User: How does an antibody grip a helical surface where greasy leucine and methionine side chains lie among charged ones? The target is a DUF4365 domain-containing protein from Nitrospiraceae.

Target: MRSHTTHPLAAYSPDPALALRREMLVTSLFKYVAEIQEIEDGYAFKFRRSELLILRIADYIVFEDQHSPQLMFVLVSEPNDGVVWLQVRGSESEKEHIRTAYMPHKMCARPPA

Starting Fv: VH: QVQLQESGPGLVKPSETLSLTCTVSGFSIRGYLLHWVRQAPGKGLEWLGVINYKGNALYNTPFTSRLTISVDTSKNQFSLKLSSVTAADTAVYYCARDRNLDGLHWGQGTLVTVSS VL: EIVLTQSPDFQSVTPKEKVTITCRASQSILDELHWYQQKPDQSPKLLIKHASTLESGIPSRFSGSGSGTDFTLTINSLEAEDAATYYCQQSLDTPYTFGQGTKLEIK

Predicted structure:
Amino acid sequence: MRSHTTHPLAAYSPDPALALRREMLVTSLFKYVAEIQEIEDGYAFKFRRSELLILRIADYIVFEDQHSPQLMFVLVSEPNDGVVWLQVRGSESEKEHIRTAYMPHKMCARPPA
Amino acid sequence: QVQLQESGPGLVKPSETLSLTCTVSGFSIRGYLLHWVRQAPGKGLEWLGVINYKGNALYNTPFTSRLTISVDTSKNQFSLKLSSVTAADTAVYYCARDRNLDGLHWGQGTLVTVSS
Amino acid sequence: EIVLTQSPDFQSVTPKEKVTITCRASQSILDELHWYQQKPDQSPKLLIKHASTLESGIPSRFSGSGSGTDFTLTINSLEAEDAATYYCQQSLDTPYTFGQGTKLEIK
């Protein structure tokens, strides 16, 4: 299988319909991100605890498994009614592309002291 | 003030191509998803498709063979072409904008009648 | 494709009364449901976004609730100007779909 997503967050499929579909899925989910944390091999996106948002994150992961096979997607549900995270992880080069693709409004999303 | 205005011929002959333009004023279309929706007289609303400023489009399934949506960012406009029209395509056609999937804001609509 | 079914199709209501319109989705759409008001010969106007968020400039007598498959639009003290057709619309997945509409008249 050939992937058009060696940088899956910055490089869209040459199929225009798939590119718009990805844009809409990213827009619909990531507008609910409350916080972004840099992690060793990627970024963690924080969401409020919501059964609906958990299902939405899972749906997004299903989509990206088919289109970004080089990236790891981790759904984290913290204990005791804790917050929910989507982690997007990859190589060093993919980490910069993840930051650029999802955080154009947070160019300085490095962990503060 | 943001406004969307549909324009084009109000009468189109069967088998010909229906062509409409939506002119946006007040803001750049680069920040929005841009939709076409129609409403046959006395009927409900039917979504036709959506386009972004880069020209990537999605169409409702029944229209994939007849419908083309296009965008001209230099004119702050987007357009609809529907080929091979019949009387069933008679409707009020609306353009609409959508920021971050937060609901549609509609133009005034234009009636297009398909008749000999 | 996600089907939205509104109830009722038509309702005649006395001024000052509470009106409830429902929208049921054929599958879960989370909170990605929007409500529009369409008066005769006018374009639809956004009332409620994301199930429950009132759009700027819309009177507070309008409210929305629900998530998943069952959604409600409420008008808490009907005014004469509220006579219109009301539509729900989902934005979870393409194609976008609308309910069939609820026509509301004032007695």

Model: It has to cover nonpolar surface without burying charges unpartnered. All structures and binding effects here are computed, not measured. H: and L: mark the antibody's heavy and light chains, each numbered sequentially; residues without a prefix are the target's.

User: H:D98 in CDR-H3 has no steady target contact. Is D to S at position H:98 favourable or unfavourable?

Model: Unfavourable, by prediction. Serine makes no steady contact either, so the contacts don't explain the loss.

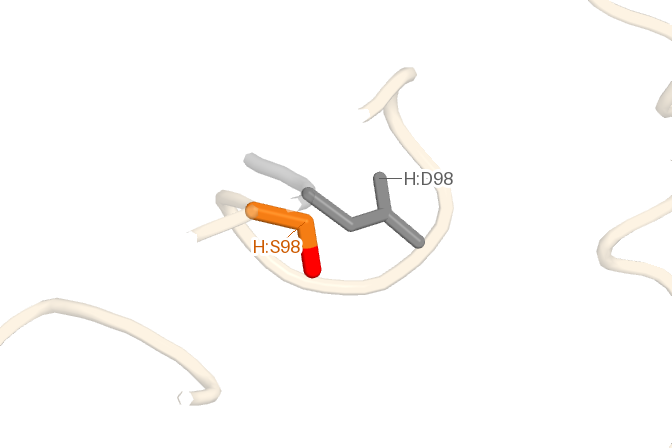
D to S at position H:98, with no target residue near enough to draw; close-ups show old side chains gray, new ones orange and target residues blue. Each close-up shows one of several predicted models, with close polar atoms joined by dashes; the text goes by what most predictions agree on, which may be fewer bonds.

User: H:V50 in CDR-H2 rests against M24. Should V to M at position H:50 go into affinity maturation?

Model: No; it is predicted to undermine binding. Methionine reaches both L20 and M24, but H:L33 loses M24, suggesting that the longer chain crowds its neighbour.

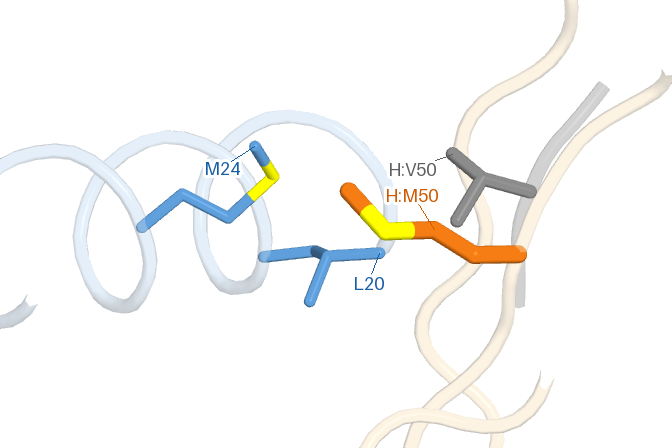
V to M at position H:50, with L20 and M24.

User: L:L30 in CDR-L1 touches L52 and R56. Gain, loss or no change from L to F at position L:30?

Model: A predicted gain, making this the best design so far. The ring keeps both partners and adds L55 and D59, probably because its broad face covers more helix. R56 loses L:L92 but forms salt bridges with L:D31 and L:E32.

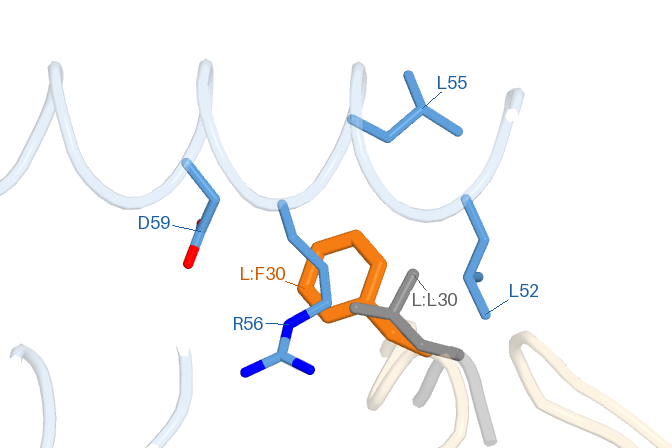
L to F at position L:30, with L52, L55, R56 and D59.

User: On that design, is V to Y at position H:50, against M24, favourable?

Model: Strongly unfavourable in the model, which cannot place the antibody with confidence. As with methionine, the likely trouble is too little room.

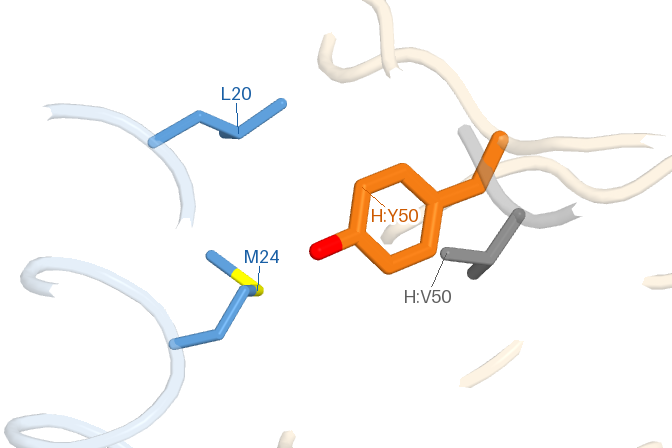
V to Y at position H:50, with L20 and M24.

User: H:N100 in CDR-H3 has a backbone hydrogen bond to K31. Should N to Y at position H:100 go forward?

Model: No; binding is expected to weaken. Tyrosine lies against E23 and T27, hydrogen bonding to E23, while L:E32 bonds to S28. These additions may not repay the lost bond to K31.

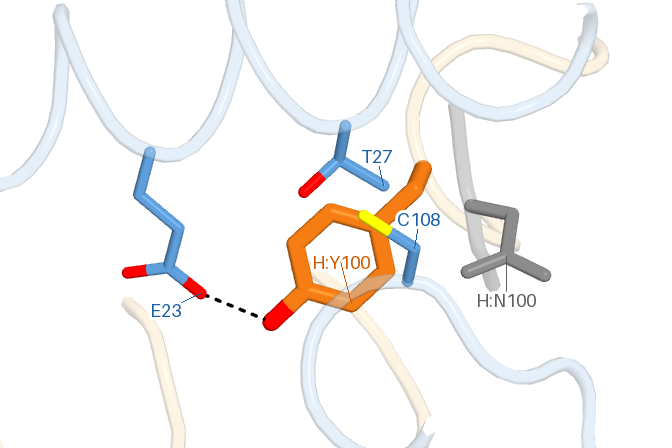
N to Y at position H:100, with E23 and T27.

User: L:E32 in CDR-L1 lies against R56 and forms a salt bridge with it. Gain or loss from E to T at position L:32?

Model: A computed gain, so it joins L:F30 in the best design so far. Threonine only grazes R56, and the contacts offer no clear reason. Perhaps the bridge did not repay the cost of stripping water from glutamate.

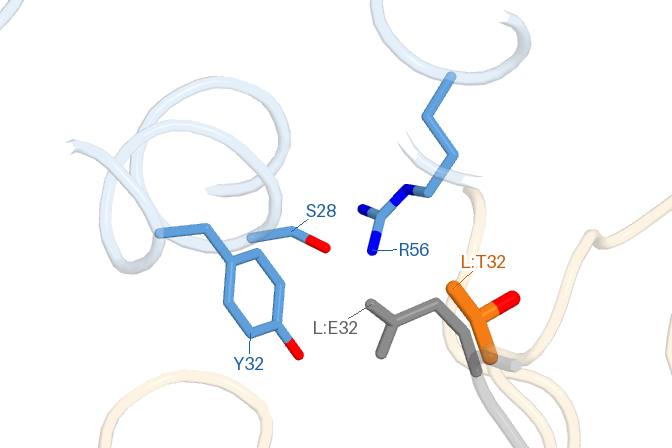
E to T at position L:32, with S28, Y32 and R56.

User: H:L58 in CDR-H2 covers A17, L20 and R21. Is L to Y at position H:58 favourable?

Model: It is predicted to be unfavourable. Tyrosine keeps only A17, although H:V50 picks up L20. Branched leucine seems to fit this surface better than a flat ring.

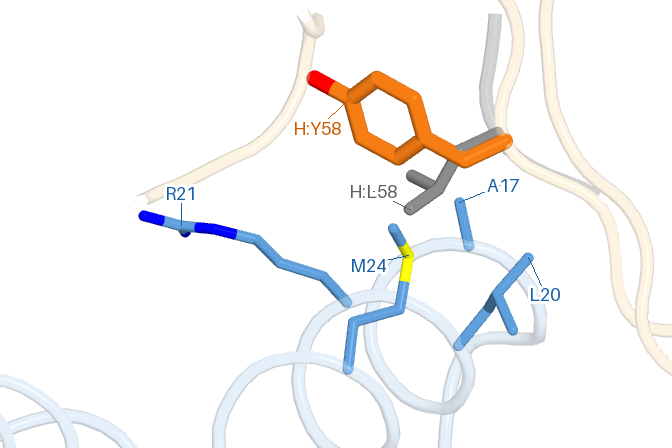
L to Y at position H:58, with A17, L20, R21 and M24.

User: H:L33 in CDR-H1 touches M24. Does L to K at position H:33 belong in affinity maturation?

Model: Optional; predicted binding is about the same, and leucine stays. Lysine runs along L20, E23 and M24 and forms a salt bridge with E23, which may merely offset the cost of partly burying its charge.

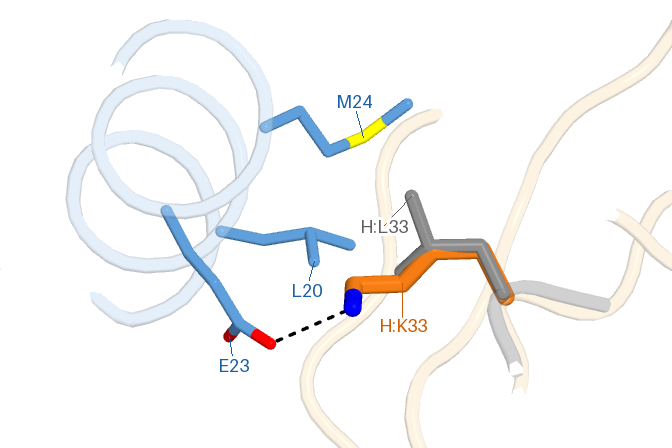
L to K at position H:33, with L20, E23 and M24.

User: H:L101 in CDR-H3 sits on M24 and T27. Gain, loss or no change from L to G at position H:101?

Model: A predicted gain, carried into the best design so far. Glycine just brushes S28 and K31. Elsewhere, L:D31 loses its bridge to R56, and L:F30 picks up L52, a contact that varies between models. Removing bulk or freeing the backbone may let the loop settle better.

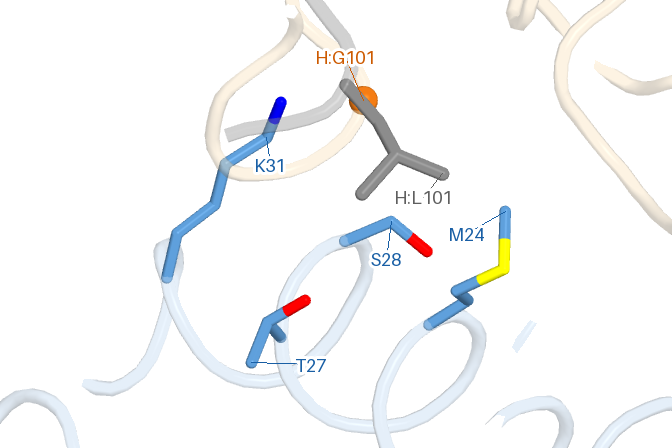
L to G at position H:101, with M24, T27, S28 and K31.

User: H:D98 still lacks a steady partner on the target. Is D to S at position H:98 favourable or unfavourable in this background?

Model: Neither; it looks neutral in the model and is not kept. Serine again makes no lasting contact. Its earlier cost may have depended on the surrounding residues.

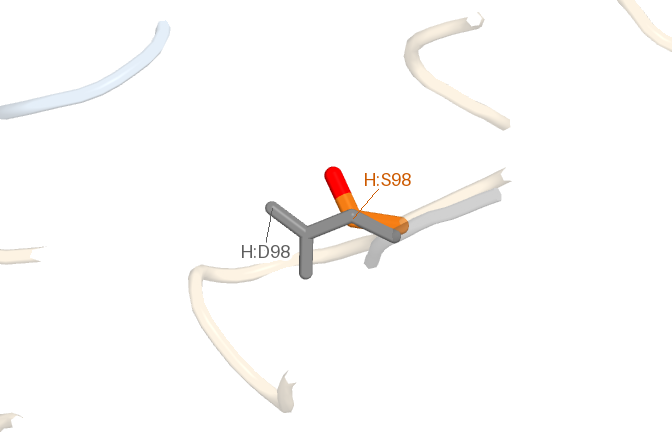
D to S at position H:98, with no target residue close enough to show.

User: H:L33 still touches M24. Should L to K at position H:33 go forward now?

Model: Again optional, with little predicted change, so leucine remains. Lysine makes the same contacts as before, including the E23 bridge. More contacts need not mean a better design.

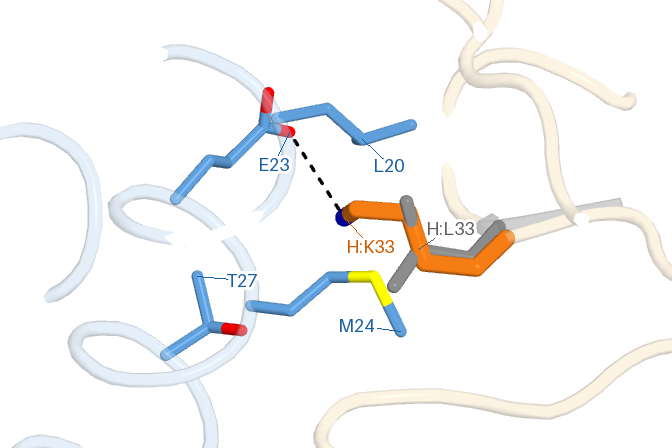
L to K at position H:33, with L20, E23, M24 and T27.

User: H:R30 in CDR-H1 has no stable target contact. Any gain or loss from R to T at position H:30?

Model: Essentially no change is predicted, and arginine stays. Threonine doesn't engage the target either, which probably explains the indifference.

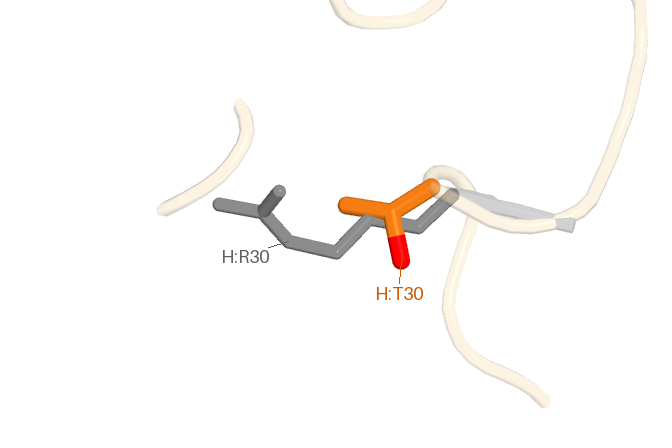
R to T at position H:30, with no target residue within drawing range.

User: L:F30 spans L52, L55, R56 and D59. Is F to L at position L:30 favourable?

Model: Strongly unfavourable, by prediction. The antibody shifts, with leucine on Y32, L52 and L53; L:D31 moves from L52 to Y32, and L:S28 meets L52. The ring appears to hold this loop in register.

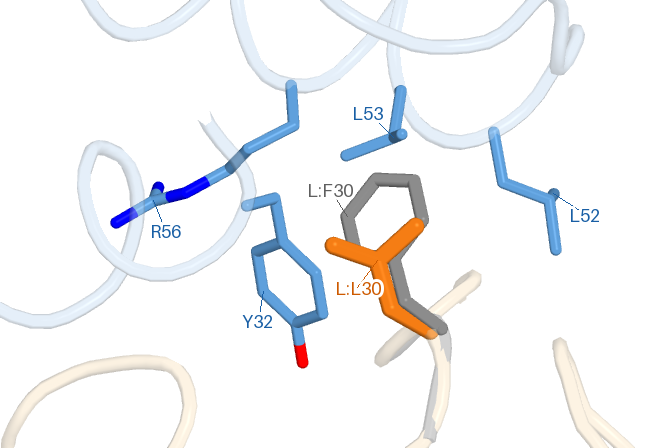
F to L at position L:30, with the old binder laid onto the new pose beside Y32, L52, L53 and R56.

User: L:D31 in CDR-L1 leans on L52. Should D to I at position L:31 go into affinity maturation?

Model: No; it is predicted to undermine binding severely. Isoleucine touches Y32, and L:F30 trades L55, R56 and D59 for Y32 and L53, while L:L92 meets R56. A greasy neighbour may draw the ring off its preferred patch.

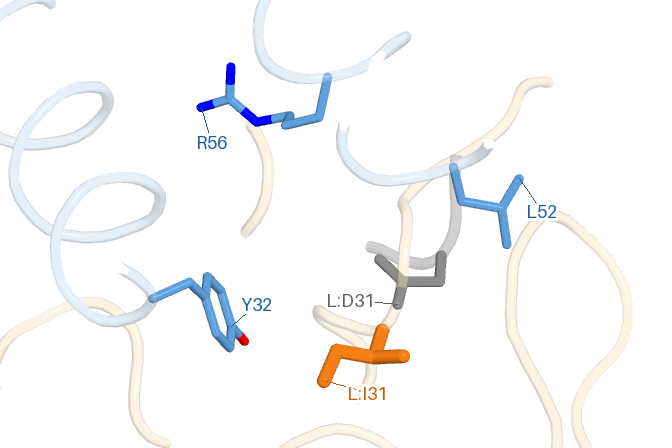
D to I at position L:31, with Y32, L52 and R56.

User: Gain, loss or no change from F to S at position L:30, where the ring covers L52, L55, R56 and D59?

Model: A large predicted loss. No reliable binding arrangement emerges, so contacts cannot be assigned. Small, polar serine presumably cannot replace the ring's surface.

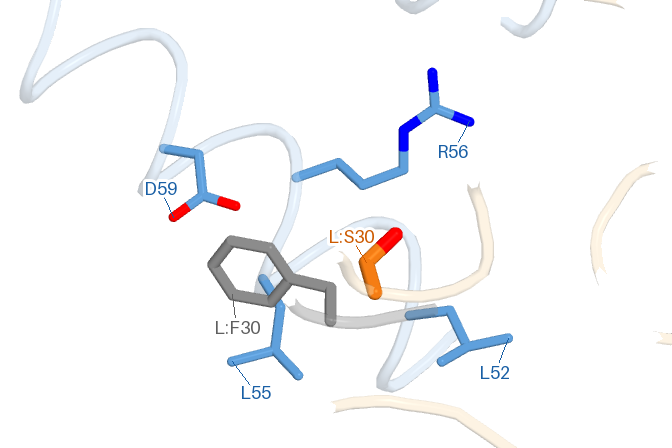
F to S at position L:30, with L52, L55, R56 and D59.

User: Which design is best overall?

Model: The one combining three substitutions: L to F at position L:30, E to T at position L:32 and L to G at position H:101. Its interface is confidently modelled, and its predicted binding is far better than the starting design's.

Sequence: VH: QVQLQESGPGLVKPSETLSLTCTVSGFSIRGYLLHWVRQAPGKGLEWLGVINYKGNALYNTPFTSRLTISVDTSKNQFSLKLSSVTAADTAVYYCARDRNGDGLHWGQGTLVTVSS VL: EIVLTQSPDFQSVTPKEKVTITCRASQSIFDTLHWYQQKPDQSPKLLIKHASTLESGIPSRFSGSGSGTDFTLTINSLEAEDAATYYCQQSLDTPYTFGQGTKLEIK

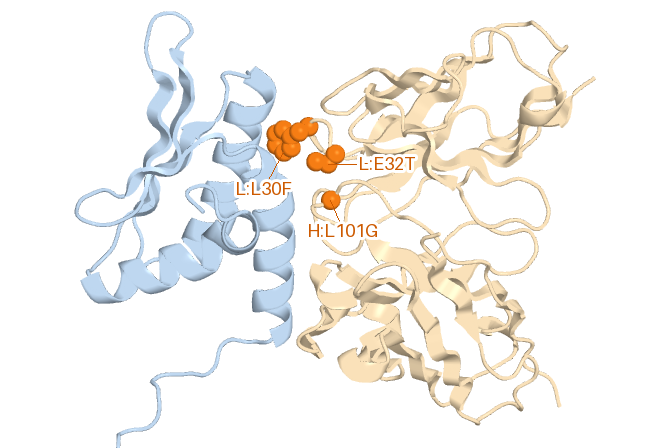
The whole final complex, with the target pale blue, the binder pale orange and side chains that differ from the start as orange spheres.

User: What does this target want from a binder?

Model: The predictions favour phenylalanine at L:30 across L52, L55, R56 and D59, with aspartate at L:31 and smaller residues at L:32 and H:101. They favour aliphatic side chains on the other helical patch: compact H:V50 on M24, and H:L58 on A17 and R21. H:33, also on M24, accepts leucine or lysine.

K31 takes polar partners in H:N100, H:D102 and L:H50. H:N52 hydrogen bonds to E23, L:D93 pairs with R21, and L:T94 and L:Y96 help cover M24. Of these, only H:N100 is probed by a substitution.

The predictions disfavour extra bulk at H:50, tyrosine at H:58 or H:100, isoleucine at L:31, and giving up the ring at L:30.